User: The target is a heavy metal transport/detoxification protein from Planomonospora sphaerica, possibly just one domain of it, and the binder is a nanobody.

Target sequence: MRRRKHITTTTVYTFAGMTCRGCARTATAALDMLGTVREVTVDLPTGQATVVSDGPLPANQVADAVRRAGYELTTLRS

Starting nanobody: QVQLVESGGGSVQAGGSLRLSCAASGVTDSIFRMGWFRQAPGKQREFVAAILIGLGTIYYADSVKGRFTITRDNAKNTMYLQMDSLKPEDTAVYYCNARAELSEGRSYKYWGQGTQVTVSS

Predicted starting complex, target first:
Amino acid sequence: MRRRKHITTTTVYTFAGMTCRGCARTATAALDMLGTVREVTVDLPTGQATVVSDGPLPANQVADAVRRAGYELTTLRS
Amino acid sequence: QVQLVESGGGSVQAGGSLRLSCAASGVTDSIFRMGWFRQAPGKQREFVAAILIGLGTIYYADSVKGRFTITRDNAKNTMYLQMDSLKPEDTAVYYCNARAELSEGRSYKYWGQGTQVTVSS
Repeated sequence: MRRRKHITTTTVYTFAGMTCRGCARTATAALDMLGTVREVTVDLPTGQATVVSDGPLPANQVADAVRRAGYELTTLRS
Repeated sequence: QVQLVESGGGSVQAGGSLRLSCAASGVTDSIFRMGWFRQAPGKQREFVAAILIGLGTIYYADSVKGRFTITRDNAKNTMYLQMDSLKPEDTAVYYCNARAELSEGRSYKYWGQGTQVTVSS
């Protein structure tokens, strides 16, 4: 029997202004406030973060956490 | 690999204080964020506090601001959570976590085993 709580979700976020590794680490730390984020891969040339999580991330919580860190989401993909 | 070991949990009466410790070992120079989460029985794990290594930026959950203080000893790769003015609703298993960048741009979150904090009225 499969347990649904082991399903992972991959979501791609684009952050405006994420052009340095310190910025990437700050954005990653904001996402980490959600608790279910496992792996983060940041591609600085595109400003994209690929996020692996335990189930879907609530969009409003992601936006709030990122805004508190000083960034805005420009797109949401999964 | 990164290993995290929490300590300092226990039982106190409401209004009391506890200090939690989280010692990191392994590839510790790759850690750029350390933090605390907690999970009460039947509830989802919730964010408590975190610190960015290097920048020193500190984040707190609204429910603990003014009562909890996170600090770090850089020389020992040890993070602390000073918990004052404890309330029964602070009762939970507290987990240390760390985010480590293992390759350029790619990072993983590591967890400790948890330490029980019980606050009785």

Where does the nanobody sit?

Expert: It covers a helical face of the target, from R21 to M33, and the neighboring strand, R38 to V42. The nanobody's CDR3 pairs with that strand backbone to backbone. Its R33, R99 and K109 form salt bridges with target D32, while F37, F47 and Y59 gather around target M33. Numbering runs sequentially along each chain, without an antibody scheme. All structures and outcomes here come from computer models, with no binding measured.

User: What does L52->I + R99->L + K109->Y do to the nanobody?

Expert: This candidate ranks far worse than the start, and the model cannot place it reliably. L52 in CDR2 originally touches target A29, while R99 and K109 in CDR3 pair with target D32. Removing two positive charges beside that aspartate is a plausible cause, though the three effects cannot be separated.

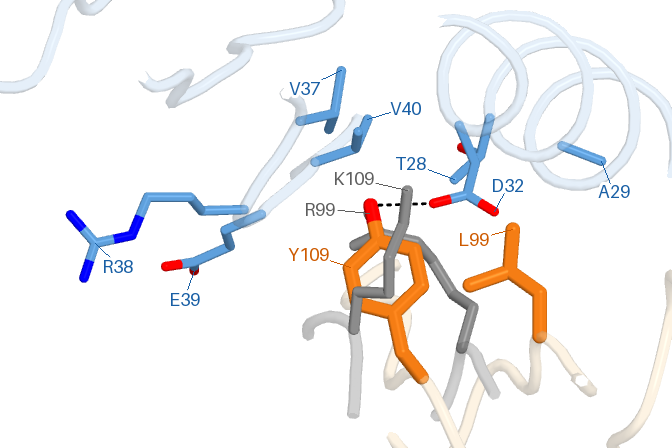
K109->Y and R99->L near target D32 and R38, with old side chains gray, new ones orange and target residues blue. In every panel, a dashed line is a polar contact in that particular model; the description keeps to bonds found in a majority of the models.

User: And R106->Y, in CDR3?

Expert: It is predicted to bind more tightly and becomes the working design. The arginine's salt bridge with target E39 gives way to a hydrogen bond, with the tyrosine still resting against E39. A ring bearing a polar tip may suit this spot on the strand better than a flexible, charged chain.

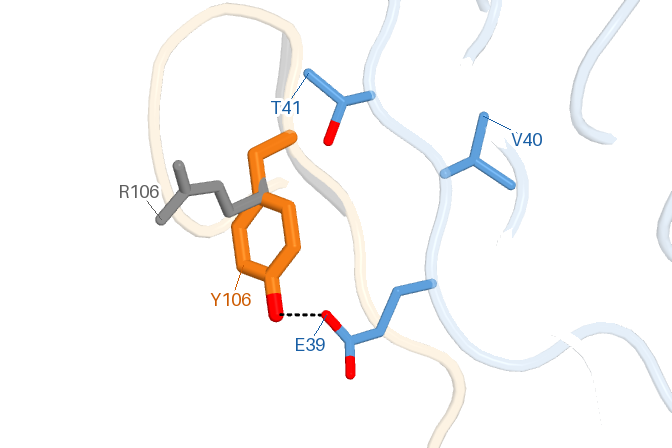
R106->Y beside target E39, V40 and T41.

User: How does Y59->W, in CDR2, compare with that?

Expert: The ranking is essentially unchanged, so the working design keeps tyrosine. The larger ring retains target M33 and reaches A29, but nanobody L52 loses its own contact with A29. The gain and loss may cancel.

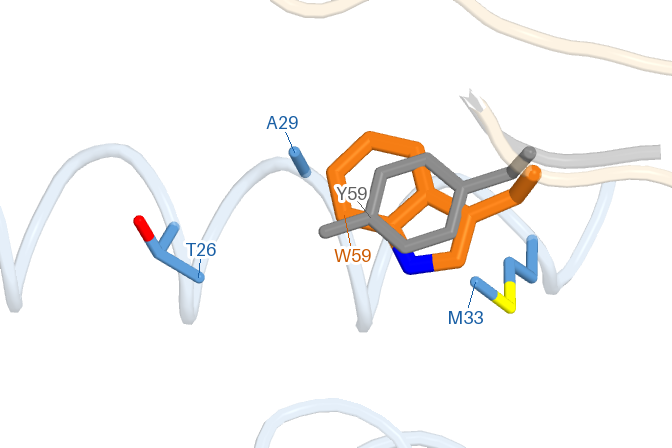
Y59->W with target T26, A29 and M33.

User: What about E104->D, in CDR3?

Expert: The candidate is much less likely to bind, by the model, and has no dependable placement. E104 pairs with target R21 at the start but has no stable partner in the working design, so contacts don't explain this. The shorter side chain might disturb the loop's shape.

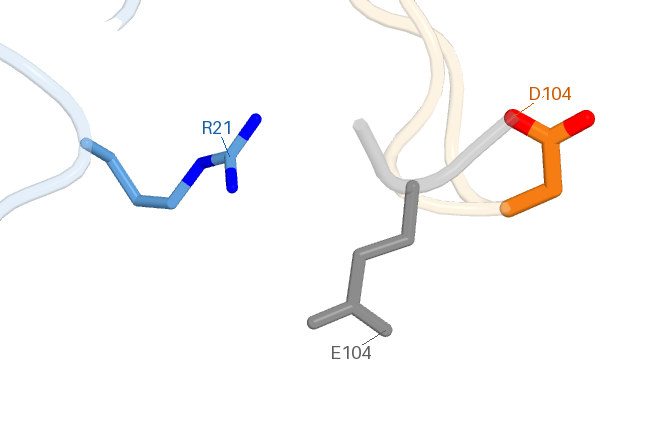
E104->D near target R21.

User: Suppose we combine F32->L + E101->D + Y106->R.

Expert: That ranks far worse, with no trustworthy binding arrangement. In the working design, F32 in CDR1 lies against target R25 and T28, and E101 in CDR3 bridges to R21 and R25. Aspartate may fall short of those arginines, and the favorable tyrosine at 106 is also undone, but no one substitution can be blamed.

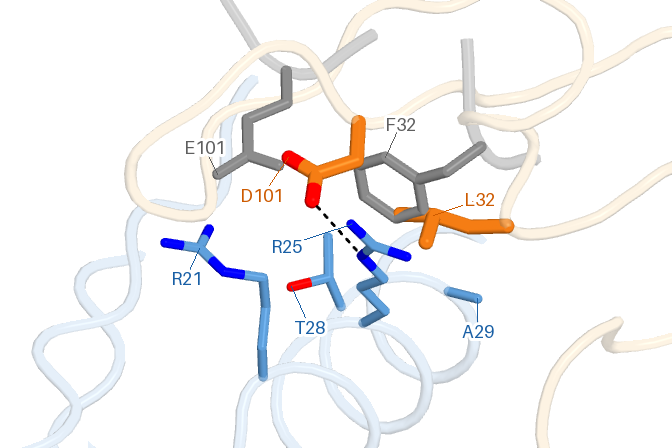
F32->L and E101->D near target R21, R25, T28 and A29.

User: What happens with E101->W alone?

Expert: Predicted binding is much weaker. Tryptophan leans on target R25, but both of the glutamate's salt bridges disappear. This positively charged end of the helix seems to call for an acidic partner.

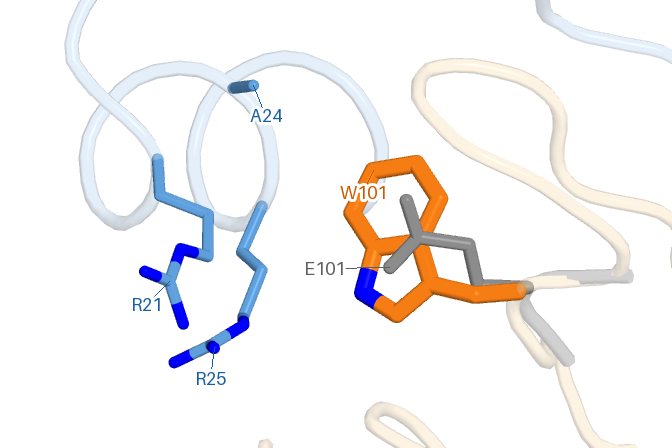
E101->W with target R21, A24 and R25.

User: How does L52->F fare?

Expert: It ranks far below the working design. Both side chains touch target A29, so the contacts offer no explanation. A rigid ring may be too bulky this close to the helix.

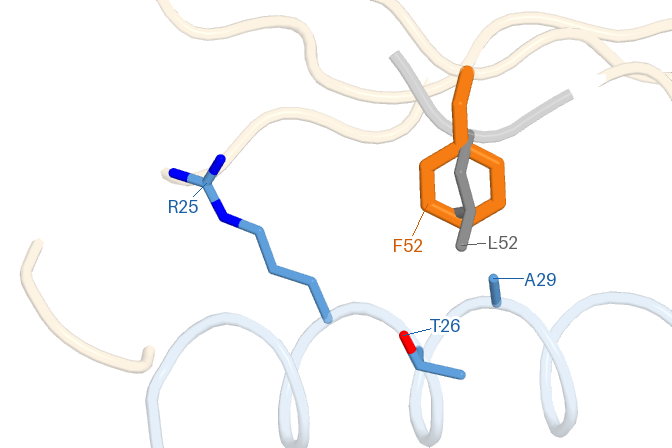
L52->F facing target R25, T26 and A29.

User: And Y108->W, in CDR3?

Expert: The model predicts weaker binding. Tryptophan lies against target E39 just as tyrosine does, so the extra bulk gains no new partner. Why it does worse is unclear from the contacts.

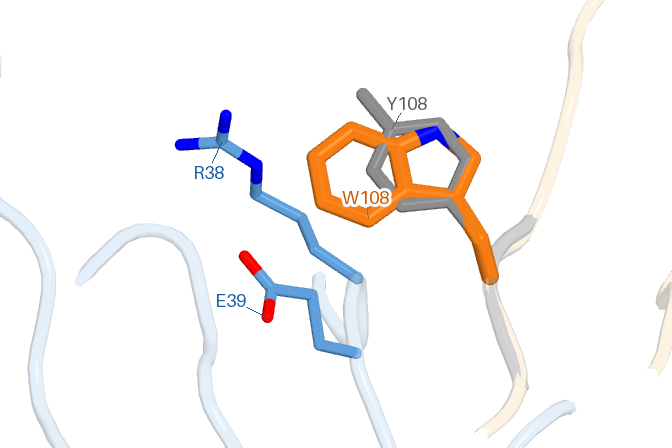
Y108->W beside target R38 and E39.

User: What does F32->H give?

Expert: A far worse ranking, and the model finds no convincing way to seat it. Phenylalanine covers target T28 and part of R25. Histidine is more polar, which may make it a poor match for their hydrocarbon portions.

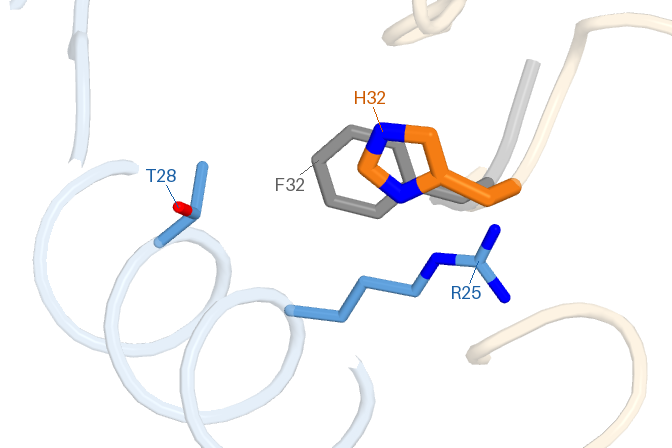
F32->H near target R25 and T28.

User: How about R33->K + Y59->V + S107->Y?

Expert: Together they make binding less likely, by the model. K33 in CDR1 keeps the salt bridge to target D32, and V59 still touches M33. Y107 in CDR3 preserves the backbone pairing with V40 and adds contacts with A24, T28, V40 and V42. However, nanobody F32 loses target T28, F37 loses M33, and K109 fits less closely against D32. The new bulk may displace its neighbors, but the cause is not isolated.

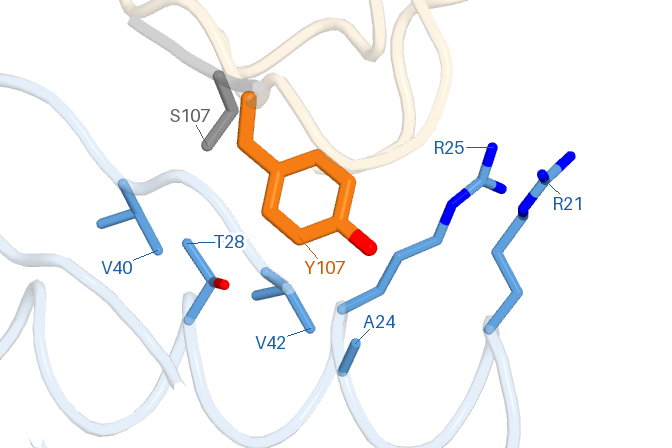
S107->Y among target A24, T28, V40 and V42.

User: What if the substitution is Y108->R?

Expert: It ranks about level, so tyrosine stays. A salt bridge to target E39 replaces the ring's contact with that residue. The two ways of engaging the glutamate appear roughly equivalent here.

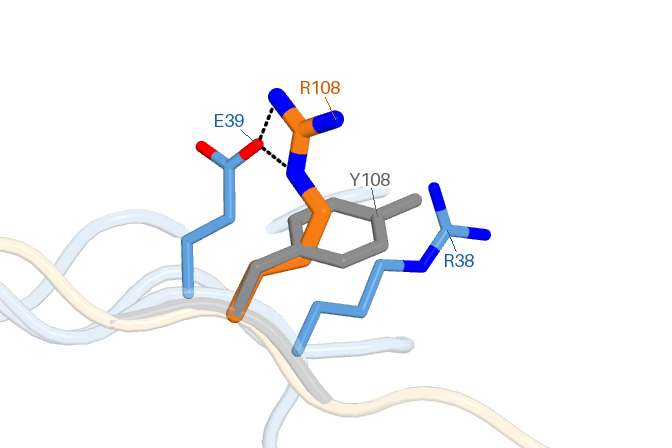
Y108->R beside target R38 and E39.

User: What comes of F32->Y + E101->Y + G105->A?

Expert: This candidate is predicted to bind far more weakly, and its position on the target is uncertain. It removes the charge that pairs with target R21 and R25 and adds a hydroxyl to the ring beside R25 and T28. It also puts a methyl on the CDR3 glycine whose backbone pairs with V42. The lost charge fits the E101->W result, though any of the three could contribute.

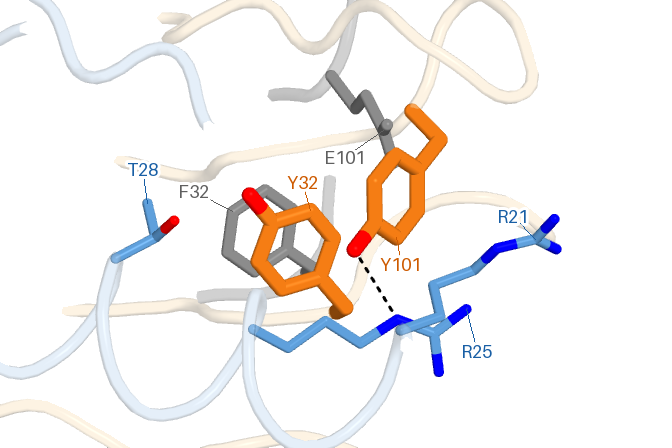
E101->Y and F32->Y near target R21, R25 and T28.

User: And R33->N on its own?

Expert: It ranks better and is carried forward as the working design. Asparagine keeps the contact with target A29 but gives up the salt bridge to D32. Nanobody R99 gains a hydrogen bond to the target's V37 backbone, K109 shifts its own from V37 to D32, and L52 moves from A29 to T26. With R99 and K109 already serving D32, a third positive side chain may only crowd the site.

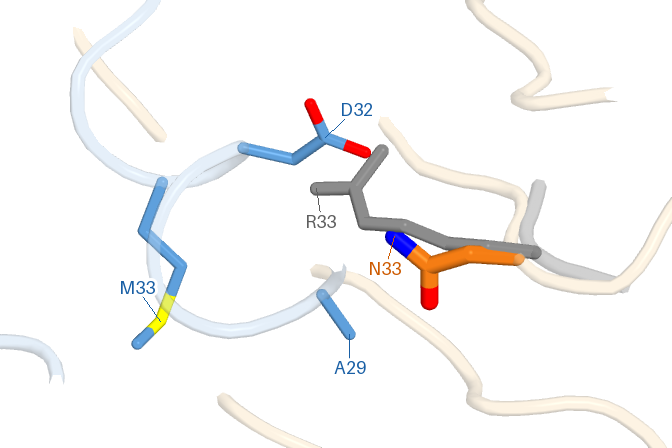
R33->N with target A29, D32 and M33.

User: What does L55->I do, in CDR2?

Expert: Predicted binding hardly changes, and leucine is retained. Either side chain only grazes target T26, so its branching probably matters little.

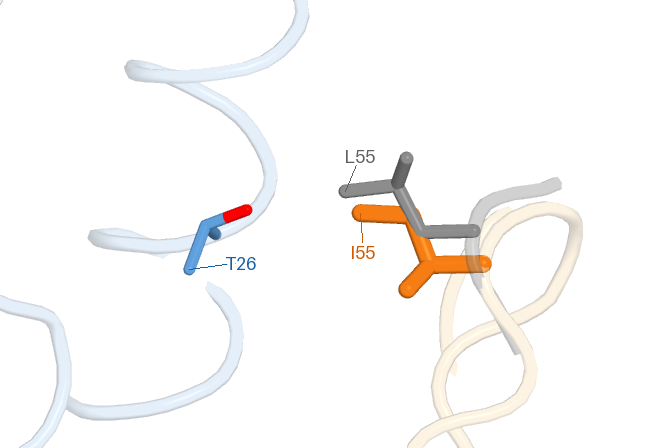
L55->I near target T26.

User: How does F32->L do by itself?

Expert: It ties, roughly, and is not adopted. Leucine keeps target R25 but lets go of T28, and the backbones of nanobody L32 and I53 now hydrogen-bond to R25. Nanobody N33 gains a hydrogen bond to target D32, while E101 loses its salt bridge to R25. These exchanges seem to balance.

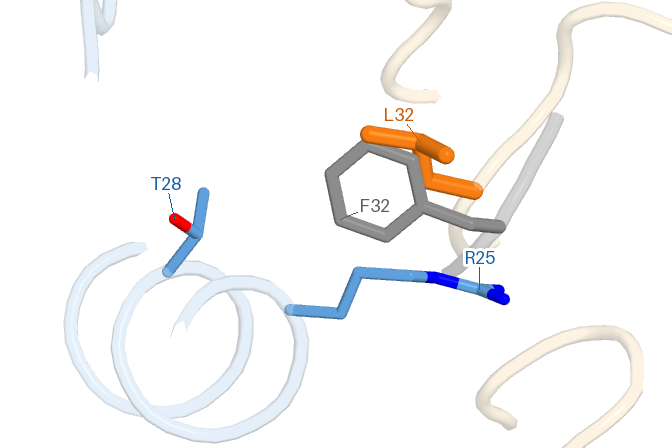
F32->L with target R25 and T28.

User: And F32->L + Y59->W + K109->R?

Expert: The model predicts tighter binding, making this the working design. L32 again brings the backbone hydrogen bonds to target R25, and W59 spans A29 and M33. R109 keeps the lysine's salt bridge to D32 and backbone pairing with R38, and now hydrogen-bonds to the backbone at L34 and V37 as well as D32. Arginine's broad tip is well suited to reaching several carbonyls at once. The other two substitutions were each neutral alone, which points toward R109, but it is never tried separately and the gain may need the combination.

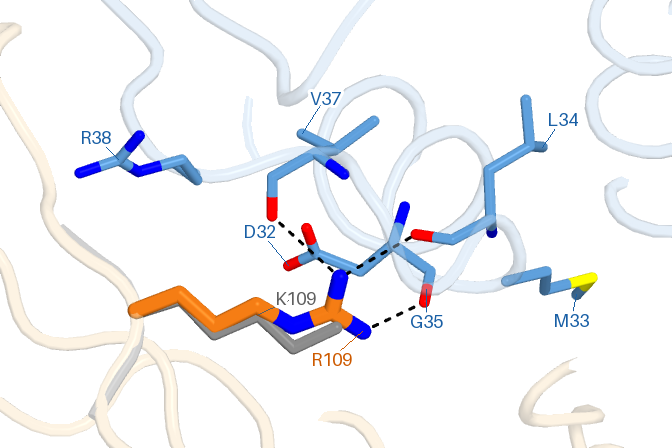
K109->R among target D32, L34, V37 and R38.

User: Which design comes out best overall?

Expert: That one, which differs from the start by F32->L + R33->N + Y59->W + R106->Y + K109->R and ranks far better. Its interface is modelled with confidence and also includes a salt bridge from framework D62 to target R68.

Final nanobody: QVQLVESGGGSVQAGGSLRLSCAASGVTDSILNMGWFRQAPGKQREFVAAILIGLGTIWYADSVKGRFTITRDNAKNTMYLQMDSLKPEDTAVYYCNARAELSEGYSYRYWGQGTQVTVSS

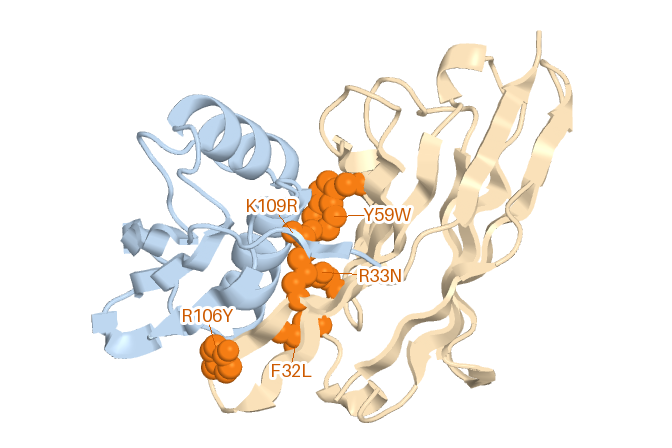
The whole final complex, with the target pale blue, the nanobody pale orange and the side chains that differ from the start as orange spheres.

User: So what does this target want from a binder?

Expert: The predictions favor a CDR3 that pairs with the target's strand through the backbones of nanobody residues 105, 107 and 109. Around target D32, they favor positive side chains at 99 and 109, both arginine in the best design, with a small neutral asparagine at 33. Target R21 is best met by glutamate at 101. Target E39 suits tyrosine at 106 and either tyrosine or arginine at 108.

Along the helix, the preference is for nonpolar side chains: phenylalanine or leucine at 32, leucine at 52, and tyrosine or tryptophan at 59, which shares target M33 with framework F37 and F47. The predictions argue against losing the acid at 101, shortening E104, or placing histidine at 32, phenylalanine at 52 or tryptophan at 108.